# Recognition of a bacterial DUF1488 protein by an antibody Fv

The starting design is an antibody Fv that sits against a largely helical, acidic surface of a bacterial DUF1488 domain-containing protein. All structures and binding effects described here are computed, and none is measured in a laboratory.

Target: MALNFPNPSRSFDAARNGVRFTGHDGLFEVSFLVEAAALAKSESGRPDDPGMDTLDADERREAGALSAFDRQRRSVQDVAREAYSNARHASYVLVSSDFR

Starting design: VH: EVQLLESGGGLVQPGGSLRLSCAASGFGPTFILMSWVRQAPGKGLEWVSSIKIRKGTTYYADSVKGRFTISRDNSKNTLYLQMNSLRAEDTAVYYCARLSLVILYYDKDTNVWGQGTTVTVSS VL: QAVLTQPASLSASPGASASLTCTLRSGISVGKYAIYWYQQKPGSPPQYLLRYFSDSNKQQGSGVPSRFSGSKDASANAGILLISGLQSEDEADYYCMILQGNVFVFGGGTKLTVL

Computed backbone of the complex, before any changes:
Amino acid sequence: MALNFPNPSRSFDAARNGVRFTGHDGLFEVSFLVEAAALAKSESGRPDDPGMDTLDADERREAGALSAFDRQRRSVQDVAREAYSNARHASYVLVSSDFR
Amino acid sequence: EVQLLESGGGLVQPGGSLRLSCAASGFGPTFILMSWVRQAPGKGLEWVSSIKIRKGTTYYADSVKGRFTISRDNSKNTLYLQMNSLRAEDTAVYYCARLSLVILYYDKDTNVWGQGTTVTVSS
Amino acid sequence: QAVLTQPASLSASPGASASLTCTLRSGISVGKYAIYWYQQKPGSPPQYLLRYFSDSNKQQGSGVPSRFSGSKDASANAGILLISGLQSEDEADYYCMILQGNVFVFGGGTKLTVL
């Protein structure tokens, strides 16, 4: 069964330091959290955005995680599909070791 | 599309007070800075005050510190400027402006301005 | 000394190009800042045109024609607004702006005349 991502929305979870998003297997909604550390693993350097200098530390952490997710969206979705195919759950946490 | 509409301008005597409002159709995604910018007759643009919509952190030009207070009501999508101890040099068109501090997914416009509201401080 | 300096006026012919400069004060590097550009016609509010930080970090305002473009001249420590294919409706005041921290800093504006 194919896991699809028709809903492009995502949100930052400050307590878990990760980005939440959803996938769908037909009508069945599947929840994902990708850790910020996993998103950082694939990034050799932080994108140069002068707007980051206007943010405090927690704002910067959130903006960085959301931006990294948006840049890596396809890769994150591929990892989510692999996790879903390996074991069927309603929710998943994607960690650094799940990424190549 | 975010739209902004200012109101509350008028004629006021020196030393008086006035409260400006800026109705927004929505503030949009995250990391939004809402600002008041003024333009005196025949002059350029002058920044007055800003507020980070989510956290509520405020910033003021030296010329208005202690006299002006910026605030917002996120449940009403409304920005305010309380102006006290008004002076003749505060006479200007006051614009409300929205700025996205960081461009994220779905943020199509980084900067949107209202139509302005006129404040005249005169005896 | 002003943080941002713009020439007070500039004239150019219909169909030509205009290059509007926004020079940062000595000690403030243009490379560090996104340059915001605004157009203002008489009796109207400023209209956002575009933001330029780098070729990989720039944004055209919604509905702004592609003949408006931003760049930087590092040797002059300046942001540049280029308007090509000038039309009579491009006659307006043009302002540049940077965010210094969370403070808007505006240039004095350039009155562009299309003759």

Heavy- and light-chain residues carry the prefixes H: and L:, and target residues have none. Numbering is sequential along each chain.

H:Phe31 of CDR-H1 lies against Leu55, Glu59, Glu62 and Ala63. CDR-H2 supplies salt bridges, from H:Lys52 to Glu59, from H:Arg54 to Glu62, and from H:Lys55 to Asp56 and Asp58. In CDR-H3, H:Leu101 and H:Val102 cover Gly51, Met52, Thr54 and Leu55, while H:Leu104 meets Leu66 and Ser67, H:Tyr105 meets Asp70, and H:Tyr106 reaches Pro8.

The light chain mainly faces a loop leading into a helix. L:Arg51 pairs with Asp49, and L:Phe53 rests on Asp48 and Pro50. L:Asn57 and L:Asn102 form hydrogen bonds to the backbones of Asp48 and Thr54, respectively.

## Round 1: L:F53Y

Predicted binding by the L:F53Y variant resembles that of the starting design. At this CDR-L2 position, tyrosine rests on Asp48 and Pro50 just as phenylalanine does. The shared ring appears to do the work, since the added hydroxyl finds no partner on the target. The mutation is not kept.

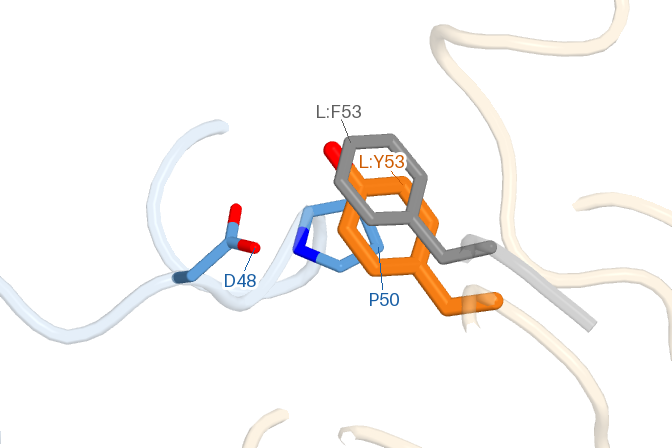
L:F53Y beside Asp48 and Pro50, with the old side chain in gray, the new one in orange and target residues in blue. In every panel, a dashed line is a polar contact in that particular model; the text follows the consensus of the predictions, so the two can differ.

## Round 2: H:Y105R

Under H:Y105R, modelled binding to the target is essentially unaffected. The tyrosine lies against Asp70 and hydrogen-bonds to it through the binder's main chain. Arginine also lies against Asp70 and bonds to that residue's backbone, but forms no salt bridge despite its opposite charge. Tyrosine stays.

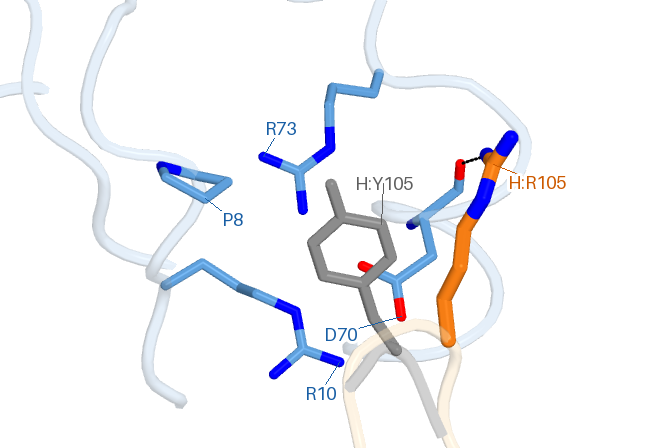
H:Y105R with Pro8, Arg10, Asp70 and Arg73.

## Round 3: H:Y105M

With H:Y105M, predicted binding holds. Methionine preserves both the packing and the main-chain hydrogen bond to Asp70. Aromatic, basic and aliphatic side chains all serve about equally, which suggests that this contact depends little on the tyrosine ring. The starting design remains the best design so far.

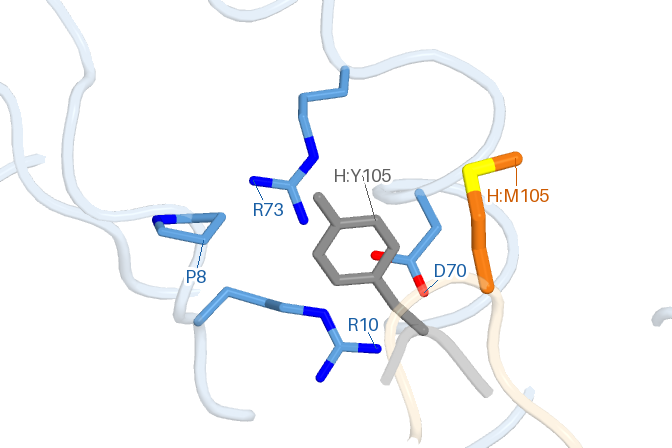
H:Y105M with Pro8, Arg10, Asp70 and Arg73.

## Round 4: L:F53R

The L:F53R mutation severely compromises predicted affinity for the target. Phenylalanine sits on Asp48 and Pro50, whereas the arginine variant cannot be placed reliably on the target, so its contacts are unknown. A plausible reading is that Pro50 needs a nonpolar partner, and that the nearby aspartates do not make a positive charge an adequate substitute. The mutation is dropped.

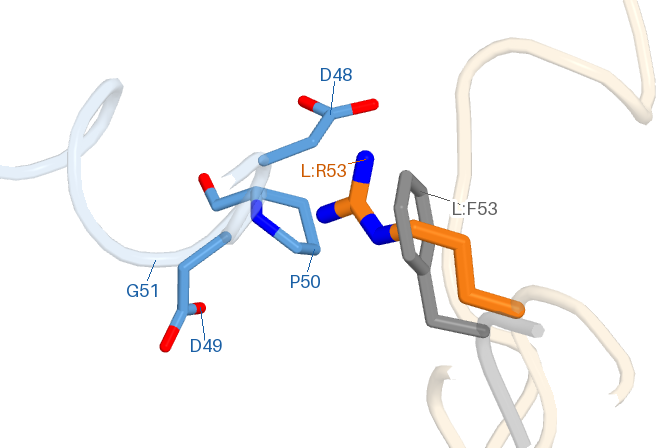
The L:F53R variant laid onto the earlier design's pose, with Asp48, Asp49, Pro50 and Gly51.

## Round 5: L:N102Y

Computed binding by the L:N102Y variant is close to that of the best design so far. In CDR-L3, tyrosine retains asparagine's hydrogen bond to the Thr54 backbone and also presses against that residue. The added contact brings no clear benefit, and the mutation is not adopted.

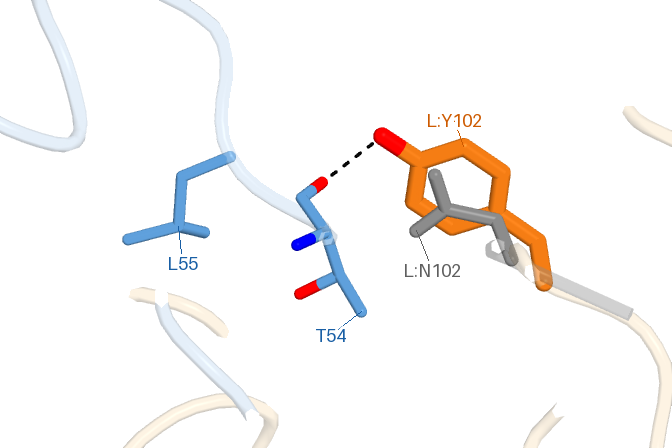
L:N102Y beside Thr54 and Leu55.

## Round 6: H:F31M

Under H:F31M, predicted binding is worse. Methionine touches the same residues as phenylalanine: Leu55, Glu59, Glu62 and Ala63. Elsewhere, H:Ile103 gains a main-chain hydrogen bond to Asp49, while H:Leu101 loses contact with Thr54. A slender, flexible side chain probably fills this site less well than a broad, rigid ring. Phenylalanine stays.

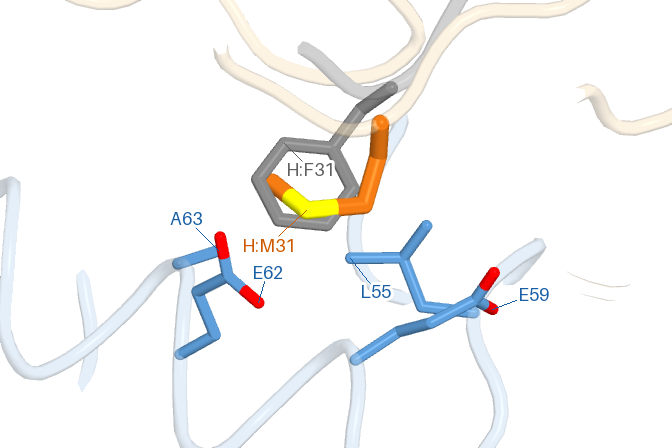
H:F31M among Leu55, Glu59, Glu62 and Ala63.

## Round 7: H:F31K

With H:F31K, modelled binding worsens. Lysine gives up the ring's packing and makes no lasting contact with the target, even with its glutamates. The binder shifts, H:Leu101 comes away from Thr54 and Leu55, and H:Lys55 no longer lies against Glu59. The site seems to reward nonpolar coverage despite its acidic border, and the mutation is discarded.

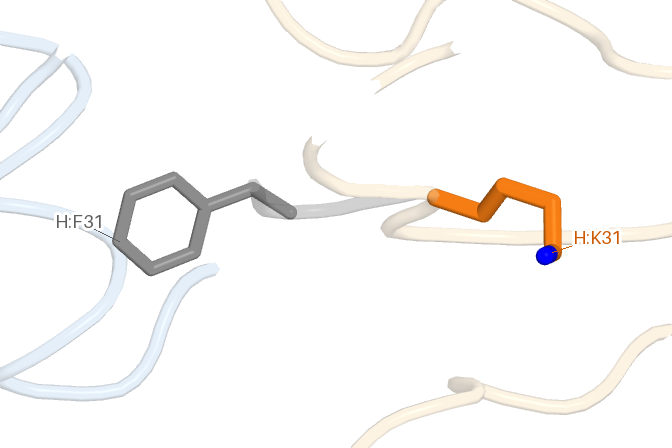
H:F31K, with the old binder laid onto the new pose and no target residue close enough to be drawn.

## Round 8: H:T30D and H:I32V

Together, H:T30D and H:I32V leave predicted affinity about where it was. H:Thr30 only grazes Glu62, and aspartate places a like charge near it. Neither isoleucine nor valine at H:32 engages the target consistently. H:Ile103 gains its main-chain bond to Asp49, and H:Leu104 loses Leu66. These effects may be small or may cancel; neither mutation is kept.

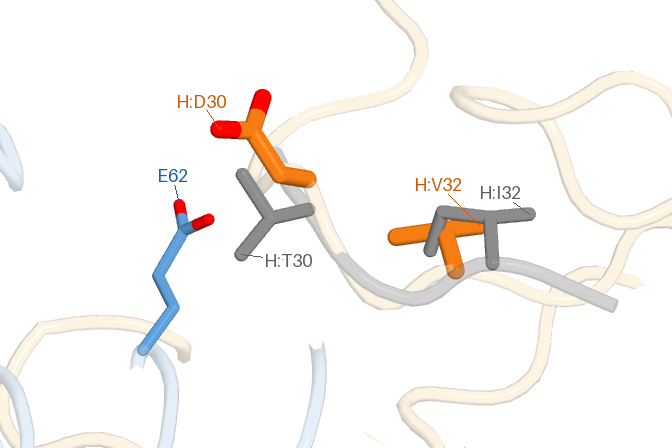
H:T30D and H:I32V, shown with Glu62.

## Round 9: L:N102L

Predicted binding by the L:N102L variant surpasses that of the best design so far. Leucine exchanges the hydrogen bond to the Thr54 backbone for packing against that residue. H:Ile103 gains the bond to Asp49, while L:Phe53 loses touch with Asp48.

Threonine offers a methyl group as well as a hydroxyl, and leucine may fit this small surface better than polar asparagine or bulky tyrosine. The H:Ile103 bond is unlikely to be the whole explanation, since it also appears in rounds 6 and 8 without a gain. L:N102L is carried forward.

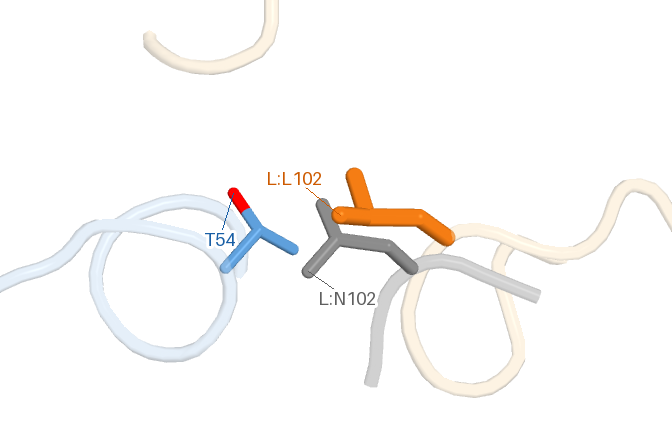
L:N102L beside Thr54.

## Round 10: L:A34K and L:F53L

Under L:A34K and L:F53L, computed binding is about the same. In CDR-L1, alanine scarcely reaches Pro50, whereas lysine lies against it and forms a salt bridge with Asp49. However, L:Arg51 loses its own bridge to Asp49, so one ion pair may simply replace another. Leucine at L:53 maintains the Pro50 contact, consistent with a need for nonpolar surface there. Neither mutation is retained.

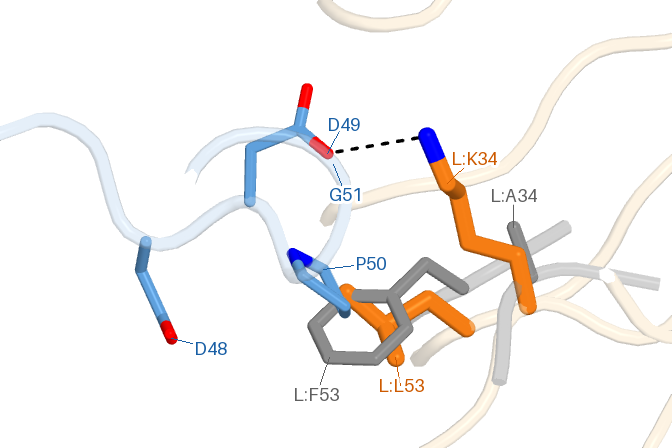
L:A34K and L:F53L with Asp48, Asp49, Pro50 and Gly51.

## Round 11: H:Y105P and L:N57I

When H:Y105P and L:N57I are combined, predicted binding improves. Proline keeps tyrosine's contact with Asp70, and the adjacent H:Tyr106 gains packing against Arg10 and a main-chain hydrogen bond to Asp70. In CDR-L2, isoleucine gives up asparagine's bond to the Asp48 backbone and settles against Pro47 and Asp49.

Proline may hold CDR-H3 in a shape that presents its neighbor well, and isoleucine may cover the target loop more effectively. Neither is tested alone, so the gain belongs to the pair. Both are carried forward.

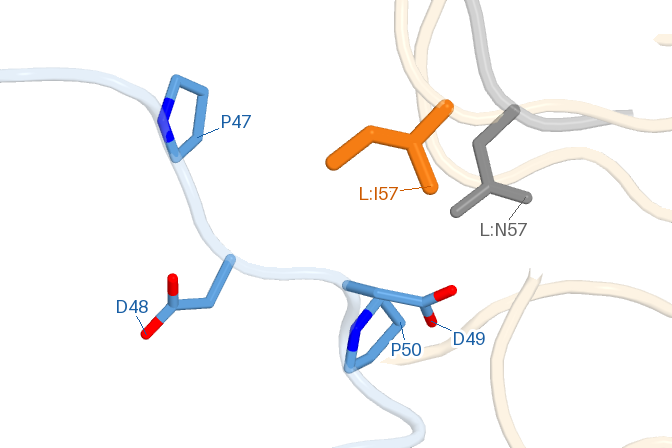
L:N57I with Pro47, Asp48, Asp49 and Pro50.

## Round 12: H:F31R

The H:F31R mutation compromises predicted affinity. In place of phenylalanine's close packing, arginine only brushes Leu55, Glu62, Ala63 and Leu66. H:Thr30 gains a hydrogen bond to Glu62, but H:Lys55 loses its packing against Glu59, and H:Tyr106 loses its new interactions with Arg10 and Asp70. As with lysine, charge appears a poor exchange for the ring, which is retained.

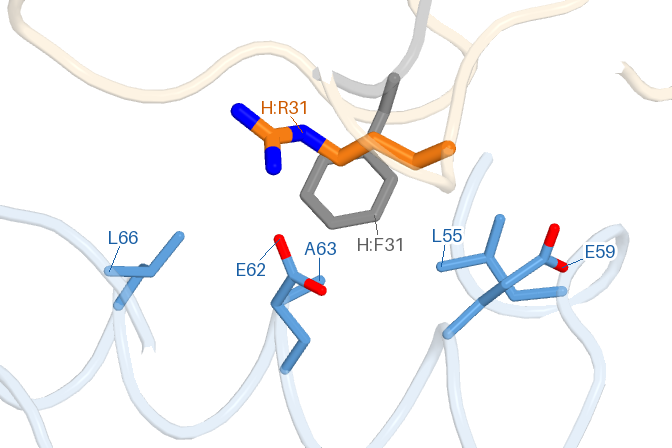
H:F31R with Leu55, Glu59, Glu62, Ala63 and Leu66.

## Round 13: L:I57R and L:G101H

Modelled binding by the variant with L:I57R and L:G101H trails that of the best design so far. Arginine abandons isoleucine's contacts with Pro47 and Asp49 to lie against Asp48 and form a salt bridge with it. Glycine at L:101 lightly touches Thr54, while histidine finds no stable partner on the target. H:Leu104 gains Ala63, and H:Leu101 loses Thr54. Lost packing at L:57 or added bulk at L:101 could be responsible, and both mutations are dropped.

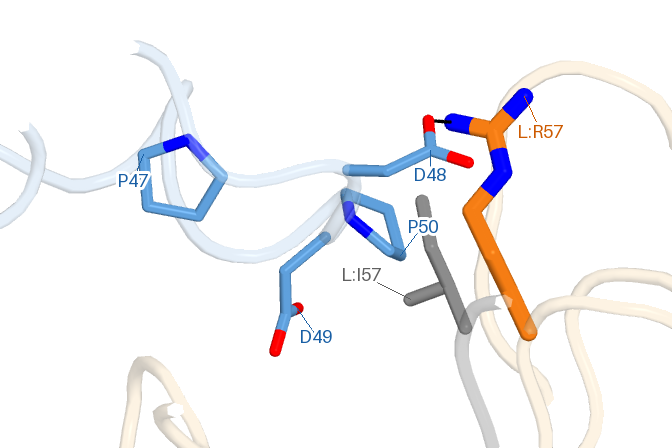
L:I57R with Pro47, Asp48, Asp49 and Pro50.

## Round 14: L:A34Y

Under L:A34Y, predicted binding is better. Where alanine hardly reaches Pro50, tyrosine lies against both Asp49 and Pro50 and forms a hydrogen bond to Asp49. Aromatic rings pair well with proline, and a phenolic hydroxyl is a good hydrogen-bond donor, so tyrosine probably suits both residues while filling unused space. No contact is lost elsewhere, in contrast to the lysine-containing variant of round 10. The mutation is carried forward.

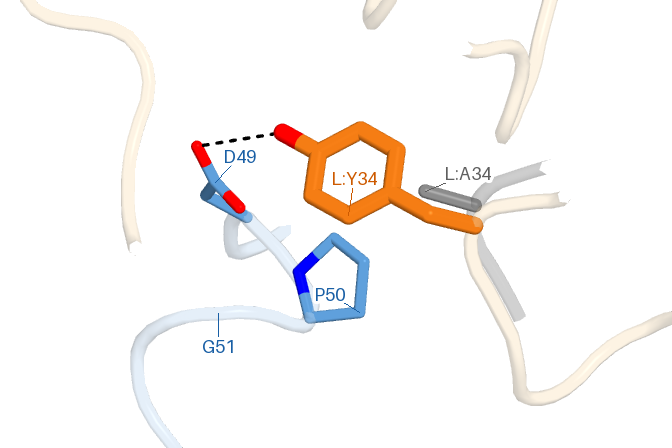
L:A34Y beside Asp49, Pro50 and Gly51.

## Round 15: H:I103F

With H:I103F, computed binding worsens. Isoleucine and phenylalanine both hydrogen-bond to Asp49 through the binder's main chain, and no other interaction changes. The contacts do not explain the loss. Isoleucine stays.

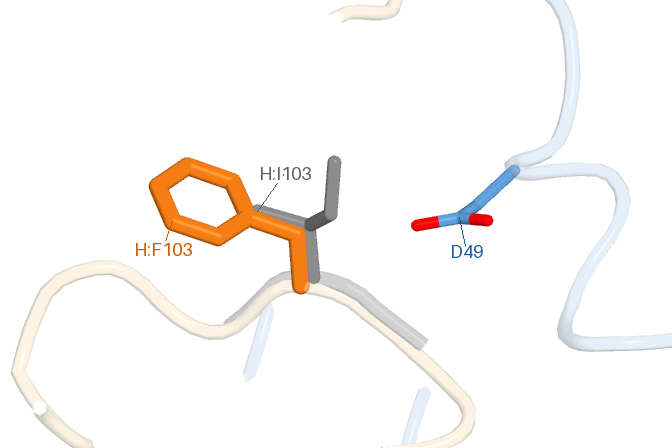
H:I103F beside Asp49.

## Round 16: H:I103L

The H:I103L mutation spares predicted affinity for the target. The main-chain bond to Asp49 persists, and H:Tyr106 picks up a contact with Ser9. Taken with the previous round, this suggests that the position accommodates a medium aliphatic side chain more readily than an aromatic ring. The mutation is not kept.

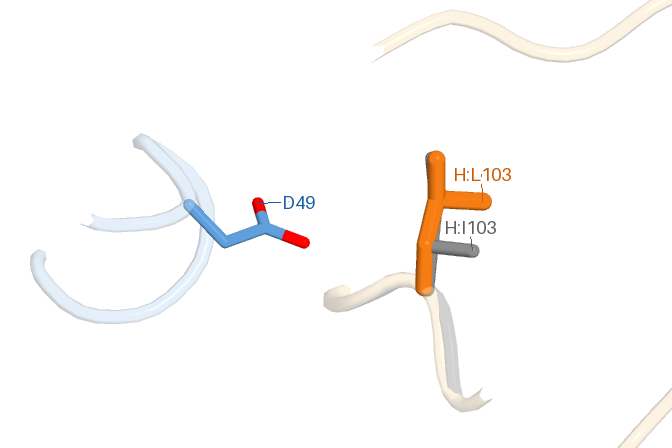
H:I103L beside Asp49.

## Round 17: L:F53Y

Predicted binding by the L:F53Y variant resembles that of the best design so far. Either ring rests on Pro50. Although the light chain has changed since round 1, the hydroxyl still adds no interaction with the target, and phenylalanine remains.

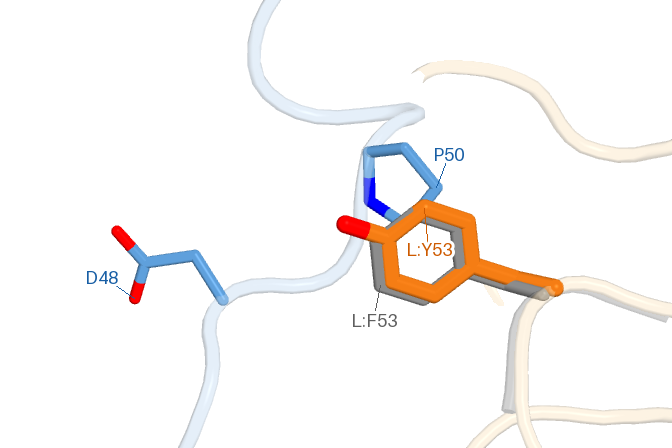
L:F53Y with Asp48 and Pro50.

## The final design

The best design overall comes from round 14 and carries L:N102L, H:Y105P, L:N57I and L:A34Y. Its predicted binding is far better than that of the starting design, and its interface is modelled with confidence.

Final design: VH: EVQLLESGGGLVQPGGSLRLSCAASGFGPTFILMSWVRQAPGKGLEWVSSIKIRKGTTYYADSVKGRFTISRDNSKNTLYLQMNSLRAEDTAVYYCARLSLVILPYDKDTNVWGQGTTVTVSS VL: QAVLTQPASLSASPGASASLTCTLRSGISVGKYYIYWYQQKPGSPPQYLLRYFSDSIKQQGSGVPSRFSGSKDASANAGILLISGLQSEDEADYYCMILQGLVFVFGGGTKLTVL

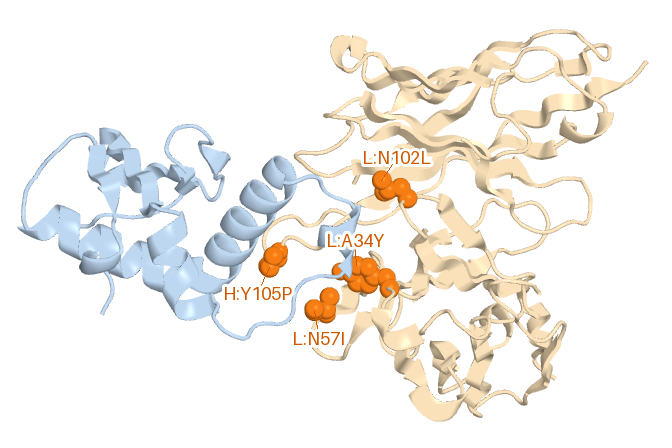
The final complex, with the target in pale blue, the binder in pale orange and the side chains that differ from the start as orange spheres.

## What this target wants from a binder

In the heavy chain, the predictions favor phenylalanine at H:31, over Leu55, Glu59, Glu62 and Ala63. H:Lys52, H:Arg54 and H:Lys55 pair with the acidic residues from Asp56 to Glu62, while H:Leu101, H:Val102 and H:Leu104 supply nonpolar packing. In the final model, H:Tyr106 lies against Pro8, Arg10, Asp70 and Arg73, and H:Asp107 pairs with Arg10. These CDR-H2 and CDR-H3 residues are never mutated, so their value is inferred from contacts alone. H:103 accepts isoleucine or leucine. H:105 tolerates varied side chains, with proline favored in combination with isoleucine at L:57.

In the light chain, the predictions favor uncharged side chains that pack against the stretch from Pro47 to Thr54: tyrosine at L:34, a ring or possibly leucine at L:53, isoleucine at L:57 as part of that combination, and leucine at L:102. Such packing can be worth the loss of a hydrogen bond to the target's backbone.

The predictions disfavor methionine at H:31, phenylalanine at H:103 and, above all, positive charge in place of the rings at H:31 and L:53. Arginine at L:57 with histidine at L:101 also fares worse. Although this surface is acidic, no variant that adds a lysine or arginine improves predicted binding; the gains come with uncharged side chains that appear to fit its shape.